# An antibody Fv against a helical face of a STAS/SEC14 domain

A helical surface poses a chemical problem for a binder. Most of its backbone groups already hydrogen-bond to one another, and its nonpolar patches lie among polar side chains that need new partners when water is displaced. Our target, a STAS/SEC14 domain-containing protein from Hymenobacter, presents such a surface to an antibody Fv.

Target sequence: MPNFTPSSTTTRTSAYRPDLEILIVRWHQDAALPVLQADYQTMLEVAAEHNCARWLLDVRRREDTDPQLSAWASATFYPQAAAQLLPQRLHLAVLNSTYIYERFRNDPAHQQYVAYMLAPERPFLTKVFDDEGEATRWLQEA

Starting design: VH: QVQLVQSGAEVKKPGASVKVSCKAFGYISRLDFIHWVRQAPGQGLEWVGWIVGRNGATRYAQKFQGRVTMTRDTSISTAYMELSRLRSDDTAVYYCARDYQPFSNGFDSWGQGTMVTVSS VL: DIQMTQSPSSVSASVGDRVTIACQASQYVFNNLNWYQQRPGKAPQLLIYKASTLQSGVPSRFSGSGSGTDFTLTINSLQPEDFATYYCQQAPYNRFTFGGGTKLEIK

Co-folded model of the target and the binder:
Amino acid sequence: MPNFTPSSTTTRTSAYRPDLEILIVRWHQDAALPVLQADYQTMLEVAAEHNCARWLLDVRRREDTDPQLSAWASATFYPQAAAQLLPQRLHLAVLNSTYIYERFRNDPAHQQYVAYMLAPERPFLTKVFDDEGEATRWLQEA
Amino acid sequence: QVQLVQSGAEVKKPGASVKVSCKAFGYISRLDFIHWVRQAPGQGLEWVGWIVGRNGATRYAQKFQGRVTMTRDTSISTAYMELSRLRSDDTAVYYCARDYQPFSNGFDSWGQGTMVTVSS
Amino acid sequence: DIQMTQSPSSVSASVGDRVTIACQASQYVFNNLNWYQQRPGKAPQLLIYKASTLQSGVPSRFSGSGSGTDFTLTINSLQPEDFATYYCQQAPYNRFTFGGGTKLEIK
């Protein structure tokens, strides 16, 4: 059966892994803000279709993040996504390099949004990894 | 095209409860949020809360927390808002509205409104 | 909860005039701000979403601008049917707030 996810392009791939019950999304390069927002909306559609609240987000090849994406994702997208997946708690395993992640979280343009996303009292739970095996194990224990 | 049709006007005494229905006709996504918004006579719009069609999850404005309950029955494409311990200042037109997902295009369809009058 | 400050609360203008309505959010909402038109005795109707995108069927004399906290609705060449009350609305963190409204009166 063909995959109708637009993310099966040169910029992004996604797959729901039914054996793991994990949605895996990988970005292969940076993209413009409207493209990334459309990617996130498609990701939610696929997650809702499979009732999947365990997401592996591979952002290792996204080197420059627009602060507007961080603001929109933290204030709009993830709260809505979490509501859609109740009663499951949405778990976000973000796969990133340690160097790029530390630069990102310490950037004043992103800092408040990163702090919001990582707070344990959110309707979702976010954790950052530099190892895919650890990220996958964490999601499976969720 | 989605059309939202609400139940008819209600007259209630202080202390009672009211339950307003909102039935959807046409295509409605399971991801859609149904919002409730009220408007007292001569006043502005006031958001009451939302319910998710897919799973029934809700969020209420702080002012209504503890007095409002929103539910839905997906078998008949109908959402409900119940407001309890009514006061005279709850007199308003109550609207339901759809927030189409996943595109977040604002409240693009509104019901006709239900007048709720609270008087002794 | 988030506060929306909408100004002016009312405005009188003539057919053909340009009218500008402002909306300010107490928190950053980037471009997720919507505008609604409510004619007397009618339910509100979506006019503009995502700060600047016109809803289908809305005349081009309407435009929206702004991002972050400060937003503007502009009506160029006001028409008699534009007599209505206008509301802004924003929704950070899945909580929704309307502005206080601007009543547009046409002479």
């Amino acid at each position: 059966m063909p995959n109708f996810t637009p993310s099966s392009t040169t910029t992004r791939t996604s797959a729901y892994r039914p054996d793991l019950e994990i949605l895996i999304v990988r970005w292969h390069q940076d993209a413009a803000l409207p493209v990334l927002q459309a990617d996130y909306q498609t990701m939610l559609e696929v997650a809702a279709e499979h009732n999947c609240a365990r997401w592996l987000l591979d952002v290792r090849r996204r080197e420059d993040t627009d602060p507007q994406l961080s603001a929109w994702a933290s204030a709009t997208f993830y709260p809505q996504a979490a509501a859609q997946l109740l009663p499951q708690r949405l778990h976000l395993a973000v796969l990133n390099s340690t160097y790029i992640y530390e630069r990102f979280r310490n950037d004043p343009a992103h800092q408040q949004y990163v702090a919001y996303m990582l707070a344990p009292e959110r309707p979702f739970l976010t954790k950052v990894f530099d190892d895919e095996g650890e990220a996958t194990r964490w999601l499976q224990e969720a | 095209q989605v059309q939202l049709v609400q139940s008819g006007a209600e007259v209630k005494k202080p202390g009672a409860s009211v339950k307003v229905s909102c039935k959807a006709f046409g295509y409605i996504s399971r991801l859609d949020f149904i919002h409730w918004v009220r408007q007292a006579p001569g006043q502005g719009l006031e958001w009451v809360g939302w319910i998710v069609g897919r799973n029934g999850a809700t969020r209420y404005a702080q002012k209504f927390q503890g007095r409002v309950t929103m539910t839905r029955d997906t078998s008949i494409s109908t959402a409900y808002m119940e407001l309890s311990r009514l006061r005279s200042d709850d007199t308003a037109v109550y609207y339901c509205a759809r927030d189409y997902q996943p595109f977040s295009n604002g409240f693009d369809s509104w019901g006709q409104g239900t007048m709720v009058t609270v008087s002794s | 909860d988030i506060q929306m400050t909408q100004s002016p609360s009312s405005v009188s203008a003539s057919v053909g005039d340009r009218v500008t309505i402002a909306c300010q959010a107490s928190q950053y909402v980037f471009n997720n701000l919507n505008w609604y038109q409510q004619r007397p005795g009618k339910a509100p109707q979506l006019l503009i979403y995502k700060a600047s995108t016109l809803q289908s069927g809305v005349p081009s004399r309407f435009s929206g601008s702004g991002s972050g906290t400060d937003f503007t609705l502009t009506i160029n060449s006001l028409q008699p049917e534009d007599f209505a009350t206008y509301y802004c609305q924003q929704a950070p963190y899945n909580r929704f707030t309307f502005g206080g409204g601007t009543k547009l009166e046409i002479k």

All structures and binding changes here come from a computational model, and none is measured. Numbering runs sequentially along each chain and follows no antibody scheme. Each variant is compared with the current lead, initially the starting design.

## CDR-H2 and the target backbone

With heavy-chain R30E and N55L, predicted binding suffers greatly. Heavy-chain Arg30 only grazes the target, whereas heavy-chain Asn55 hydrogen-bonds to the backbone of target Ala83, Gln84 and Leu86, where a helix ends. Leucine's side chain cannot make those bonds, and the new glutamate may repel target Glu49. Both are inferences, since the variant has no reliable modelled pose.

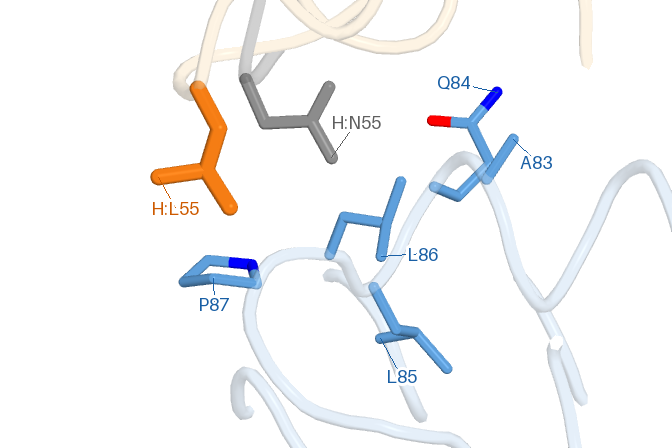
Heavy-chain N55L, overlaid on the earlier pose near target Ala83, Gln84 and Leu86, with the old side chain gray, the new one orange and target residues blue. The close-ups each come from a single predicted structure, whose polar contacts are dashed; the description keeps to bonds found in a majority of the models.

Relative to the current lead, heavy-chain R54K with light-chain F30T makes a much poorer predicted binder. Heavy-chain Arg54 bonds to target Asn51 and the backbone of Ala48 and Gln84, while light-chain Phe30 rests against target Ala71. Lysine keeps the charge without arginine's spread of donors, and threonine offers less nonpolar surface. Either could matter, but the variant cannot be placed with confidence.

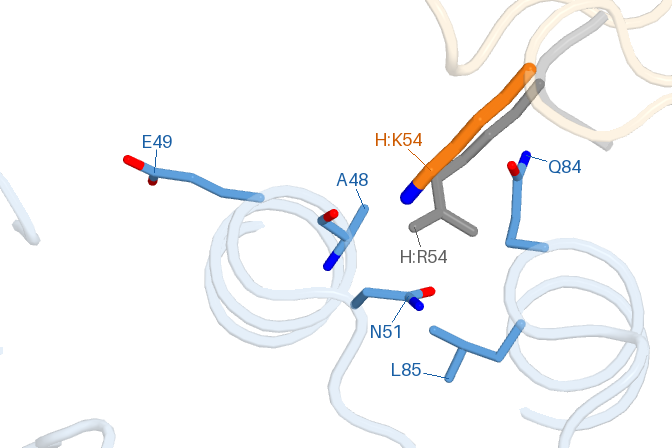
Heavy-chain R54K, overlaid on the earlier pose near target Ala48, Asn51 and Gln84.

## The loops around target Gln80

In the heavy-chain D32S and P102G variant, the modelled interaction is strengthened. Position 32 makes no steady contact before or after. Position 102 trades packing against target Gln41 for a backbone hydrogen bond to target Gln80. Neighbouring heavy-chain Phe103 gains packing against target Leu44 and Phe77 and its own backbone bond to Gln80, although light-chain Phe30 leaves target Ala71. Better seating of the heavy-chain ring may explain the gain, but neither substitution is isolated. Both are carried forward.

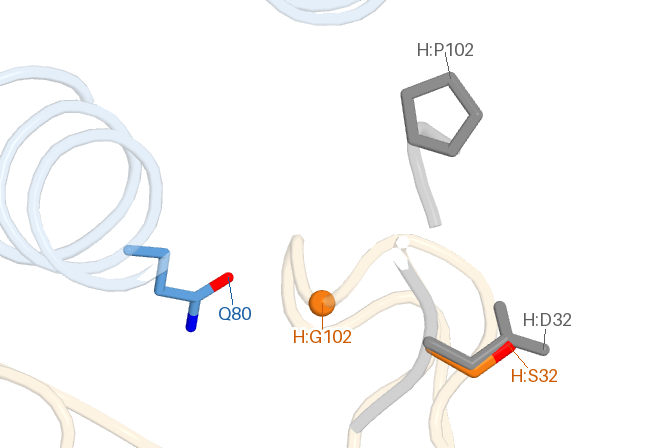
Heavy-chain P102G and D32S with target Gln80, the old binder overlaid on the new pose.

Light-chain F30K with N94P is a large predicted loss for binding. In the current lead, light-chain Phe30 lies against target Leu33, Gln37, Gln68 and Trp72, and light-chain Asn94 meets target Pro79 and Gln80, bonding to the Pro79 backbone. No dependable pose emerges, but losing an aromatic ring and a hydrogen-bond donor is plausibly costly.

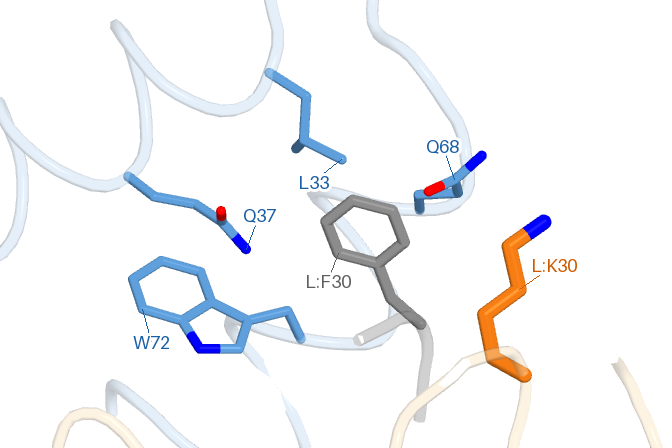
Light-chain F30K with target Leu33, Gln37, Gln68 and Trp72.

Here heavy-chain A57G with light-chain F96Y lowers computed binding. Heavy-chain position 57 stays in marginal contact with target Leu86. The tyrosine adds a hydrogen bond to target Gln80, as does light-chain Asn94, while light-chain Phe30 loses target Leu33. These contacts do not readily explain the decline.

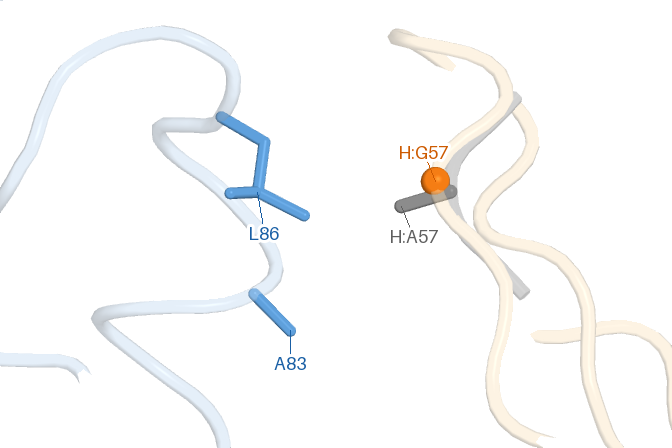
Heavy-chain A57G with target Ala83 and Leu86.

## Asparagines in CDR-H2 and CDR-L1

With heavy-chain N55P and light-chain N31G, predicted binding suffers badly. The substitutions remove the amides that bond, respectively, to the target's helix end and to target Gln37. Proline may also distort CDR-H2, though there is no trustworthy pose to confirm this.

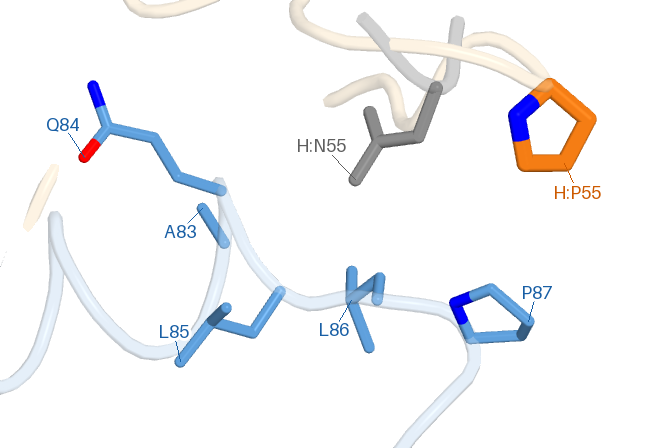
Heavy-chain N55P with target Ala83, Gln84 and Leu86.

Heavy-chain N55S and G102Y with light-chain N31D make a poorer predicted binder than the current lead. The shorter serine keeps only the bond to the backbone of target Ala83, and the aspartate loses target Gln37. The tyrosine reaches target Gln41 and Glu45, but heavy-chain Phe103 gives up its packing against target Leu44 and Phe77 and its bond to Gln80. The new contacts apparently fail to repay these losses.

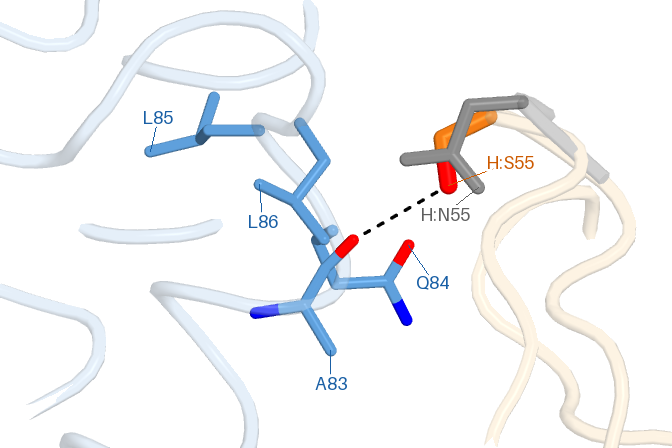
Heavy-chain N55S with target Ala83, Gln84 and Leu86.

## The CDR-H1 and CDR-L1 flanks

In the heavy-chain L31F, I34V and G102P variant, the computed interaction is strengthened. Phenylalanine keeps leucine's contacts with target Glu45, Ala48 and Gln84 and extends to Leu44, plausibly burying more nonpolar surface. Neither the valine nor the restored proline makes steady contact, though either could act indirectly. Heavy-chain Phe103 retains its packing, so that arrangement does not require glycine beside it. All three substitutions enter the current lead.

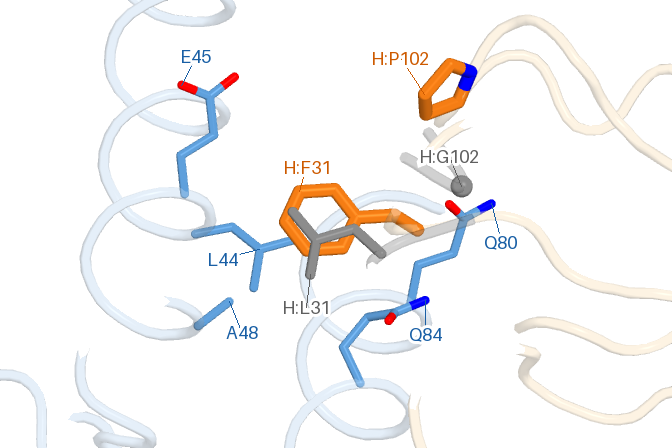
Heavy-chain L31F and G102P with target Leu44, Glu45, Ala48, Gln80 and Gln84.

Heavy-chain A57G with light-chain Y28D is a predicted gain for binding. Where tyrosine merely brushes target Gln112, aspartate accepts a hydrogen bond from it. Glycine gives up packing against target Leu86, but heavy-chain Asn55 takes that up, and heavy-chain Arg54 and Phe103 add packing against target Gln84 and Thr76, respectively. Since A57G also appears in an earlier, poorer variant, the aspartate is the likelier contributor, although the backgrounds differ. Both are carried forward.

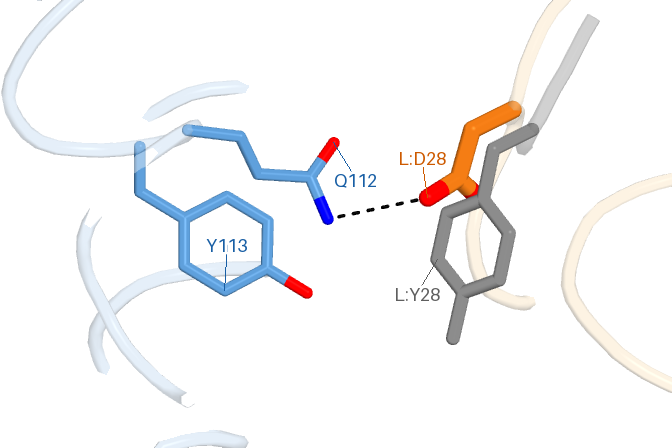
Light-chain Y28D with target Gln112 and Tyr113.

## CDR-H3 and the surrounding contacts

Here heavy-chain F103H with light-chain D28L sharply lowers predicted binding. Heavy-chain Phe103 sits among target Gln41, Leu44, Thr76, Phe77 and Gln80, whereas the more polar histidine only skims target Trp72. The leucine touches target Gln112 without the hydrogen bond. Both sites probably receive less suitable chemistry.

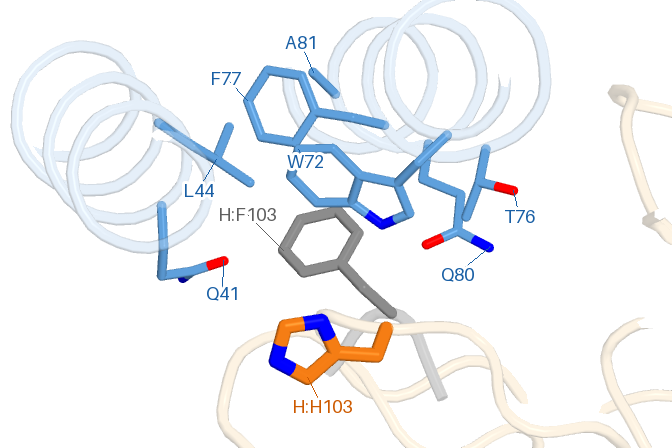
Heavy-chain F103H with target Gln41, Leu44, Trp72 and Phe77.

With heavy-chain F103Q and light-chain Y93G, modelled binding suffers severely. Glutamine makes only glancing contact with target Trp72 and Thr76. Glycine preserves the backbone-to-backbone bond with target Ala75 and bonds to target Tyr116, but loses tyrosine's packing against target Ser74, Ala75 and Tyr116. Polar bonds seem a poor exchange for the two rings.

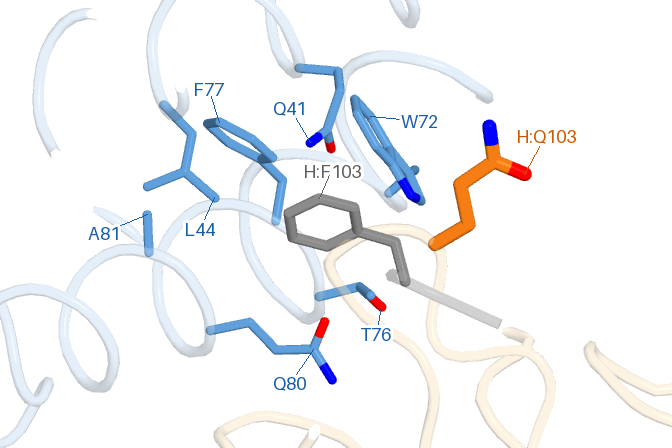
Heavy-chain F103Q with target Leu44, Trp72, Thr76 and Phe77.

Relative to the current lead, heavy-chain R30Q and F103L make a far poorer predicted binder. The arginine lies loosely near target Glu45 and Glu49, where its charge may help, while the phenylalanine is extensively packed. Leucine may fit that site badly, but without a credible pose the cause stays uncertain.

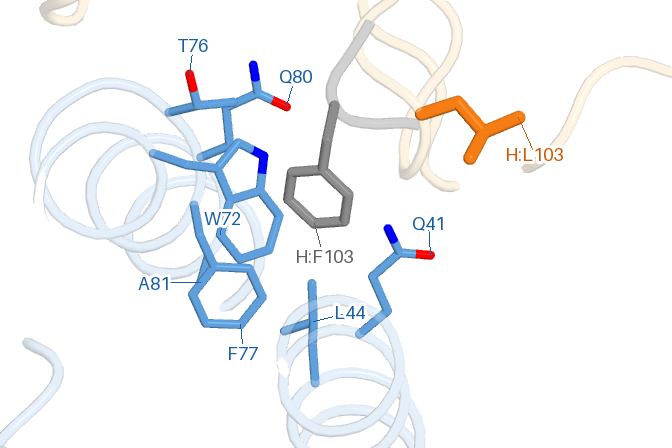
Heavy-chain F103L, overlaid on the earlier pose near target Leu44, Phe77 and Gln80.

In the variant with heavy-chain S32R and light-chain D28N, the predicted interaction is greatly weakened. Arginine, like serine, scarcely reaches target Gln84, but neighbouring heavy-chain Phe31 loses target Leu44. Asparagine fails to keep aspartate's bond to target Gln112, perhaps because a neutral amide is a weaker acceptor. These modest changes only partly explain so large a drop.

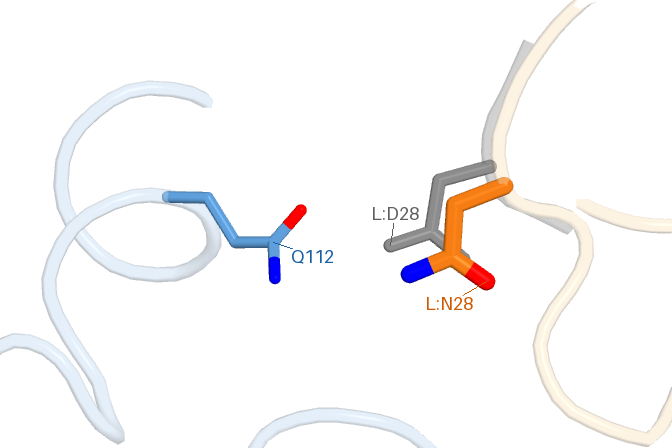
Light-chain D28N with target Gln112.

Heavy-chain F103L with light-chain Y93L is a large loss for computed binding. Of phenylalanine's partners, the heavy-chain leucine retains only target Gln80. The light-chain leucine keeps target Tyr116 but loses Ser74 and Ala75, including the backbone bond. Hydrophobicity alone appears insufficient without the right shape.

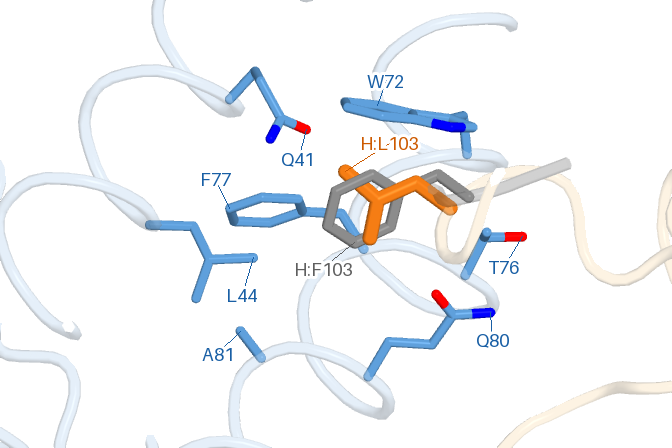
Heavy-chain F103L with target Leu44, Phe77 and Gln80.

Here heavy-chain R30T, F33N and F103L lower predicted binding. Threonine stays peripheral, and asparagine trades ring packing against target Gln80 and Ala83 for a hydrogen bond to Gln84. Leucine packs only against target Gln41, again leaving Leu44 and Phe77. The lost packing probably outweighs the added bond.

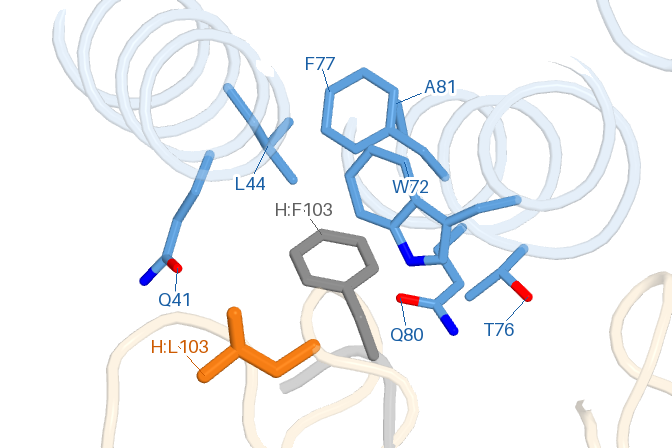
Heavy-chain F103L with target Gln41, Leu44 and Phe77.

With heavy-chain F103Y and light-chain Y93F, binding is expected to suffer. The light-chain ring keeps target Ala75 and Tyr116, losing only Ser74. The heavy-chain tyrosine retains just target Gln41, which suggests that its hydroxyl is poorly accommodated where phenylalanine sits.

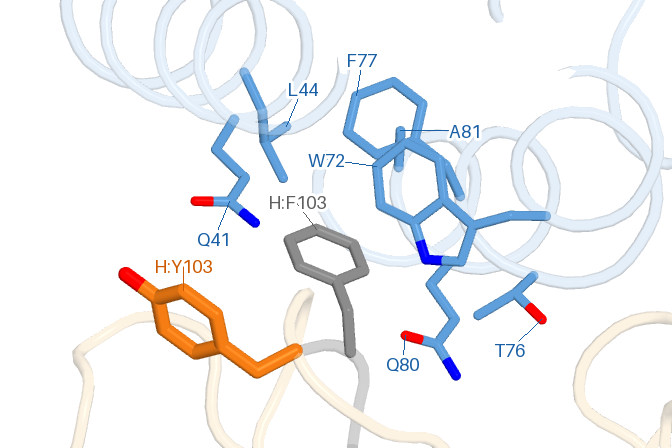
Heavy-chain F103Y with target Gln41, Leu44 and Phe77.

Heavy-chain F33Y and F103Y with light-chain N94D make a much poorer predicted binder than the current lead. Heavy-chain Tyr33 keeps target Ala83 but loses Gln80, and heavy-chain Tyr103 hardly reaches target Gln41. The aspartate lacks asparagine's packing against target Pro79 and Gln80, and light-chain Tyr93 loses packing too. Added polarity seems to loosen several neighbouring contacts at once.

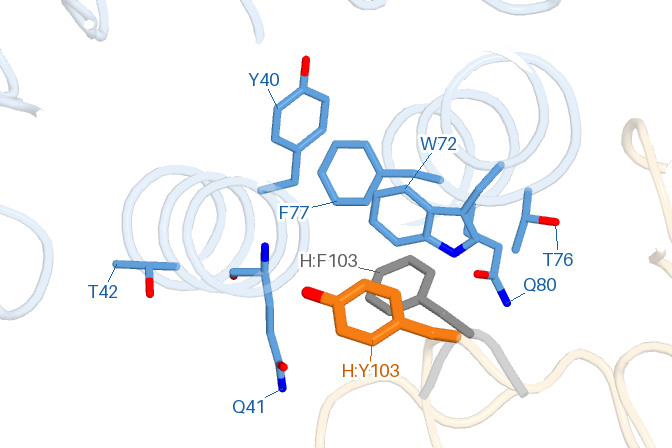
Heavy-chain F103Y with target Gln41, Thr76, Phe77 and Gln80.

## The whole interface

The best design overall is the lead formed by heavy-chain A57G and light-chain Y28D, and it is predicted to bind far better than the start. It also carries heavy-chain L31F, D32S and I34V, with heavy-chain position 102 back at proline.

Final design: VH: QVQLVQSGAEVKKPGASVKVSCKAFGYISRFSFVHWVRQAPGQGLEWVGWIVGRNGGTRYAQKFQGRVTMTRDTSISTAYMELSRLRSDDTAVYYCARDYQPFSNGFDSWGQGTMVTVSS VL: DIQMTQSPSSVSASVGDRVTIACQASQDVFNNLNWYQQRPGKAPQLLIYKASTLQSGVPSRFSGSGSGTDFTLTINSLQPEDFATYYCQQAPYNRFTFGGGTKLEIK

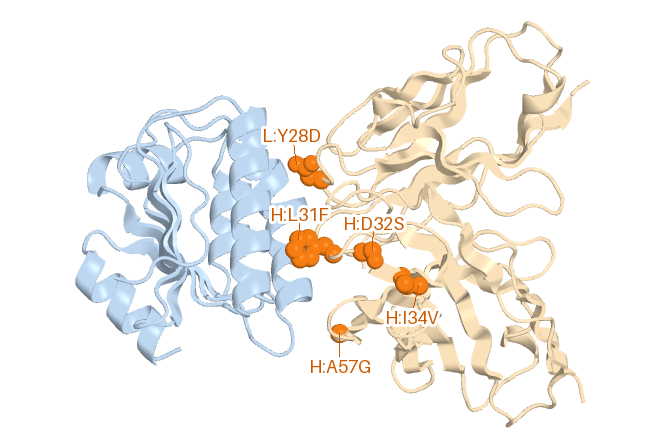
The final complex, with the target pale blue, the binder pale orange and side chains that differ from the start as orange spheres.

The predictions favor aromatic packing across the helices, although every variant combines substitutions, so preferences at single positions remain inferences. The most consistent is phenylalanine at heavy-chain 103, against target Leu44 and Phe77. Heavy-chain Phe31 also reaches target Leu44, and heavy-chain Phe33, Trp50 and Val52 gather around target Ala83. Light-chain Phe30 and Tyr93 cover the region around target Ala75.

The favored polar groups have specific partners. Heavy-chain Arg54 and Asn55 bond to the target backbone near helix ends, light-chain Asp28 and Asn32 bond to target Gln112 and Thr76, respectively, and heavy-chain Asn105 and light-chain Asn94 meet target Gln80.

The predictions disfavor variants that put histidine, glutamine, leucine or tyrosine at heavy-chain 103, remove the light-chain rings at 30 and 93, or replace heavy-chain Arg54 or Asn55 or light-chain Asp28 or Asn94.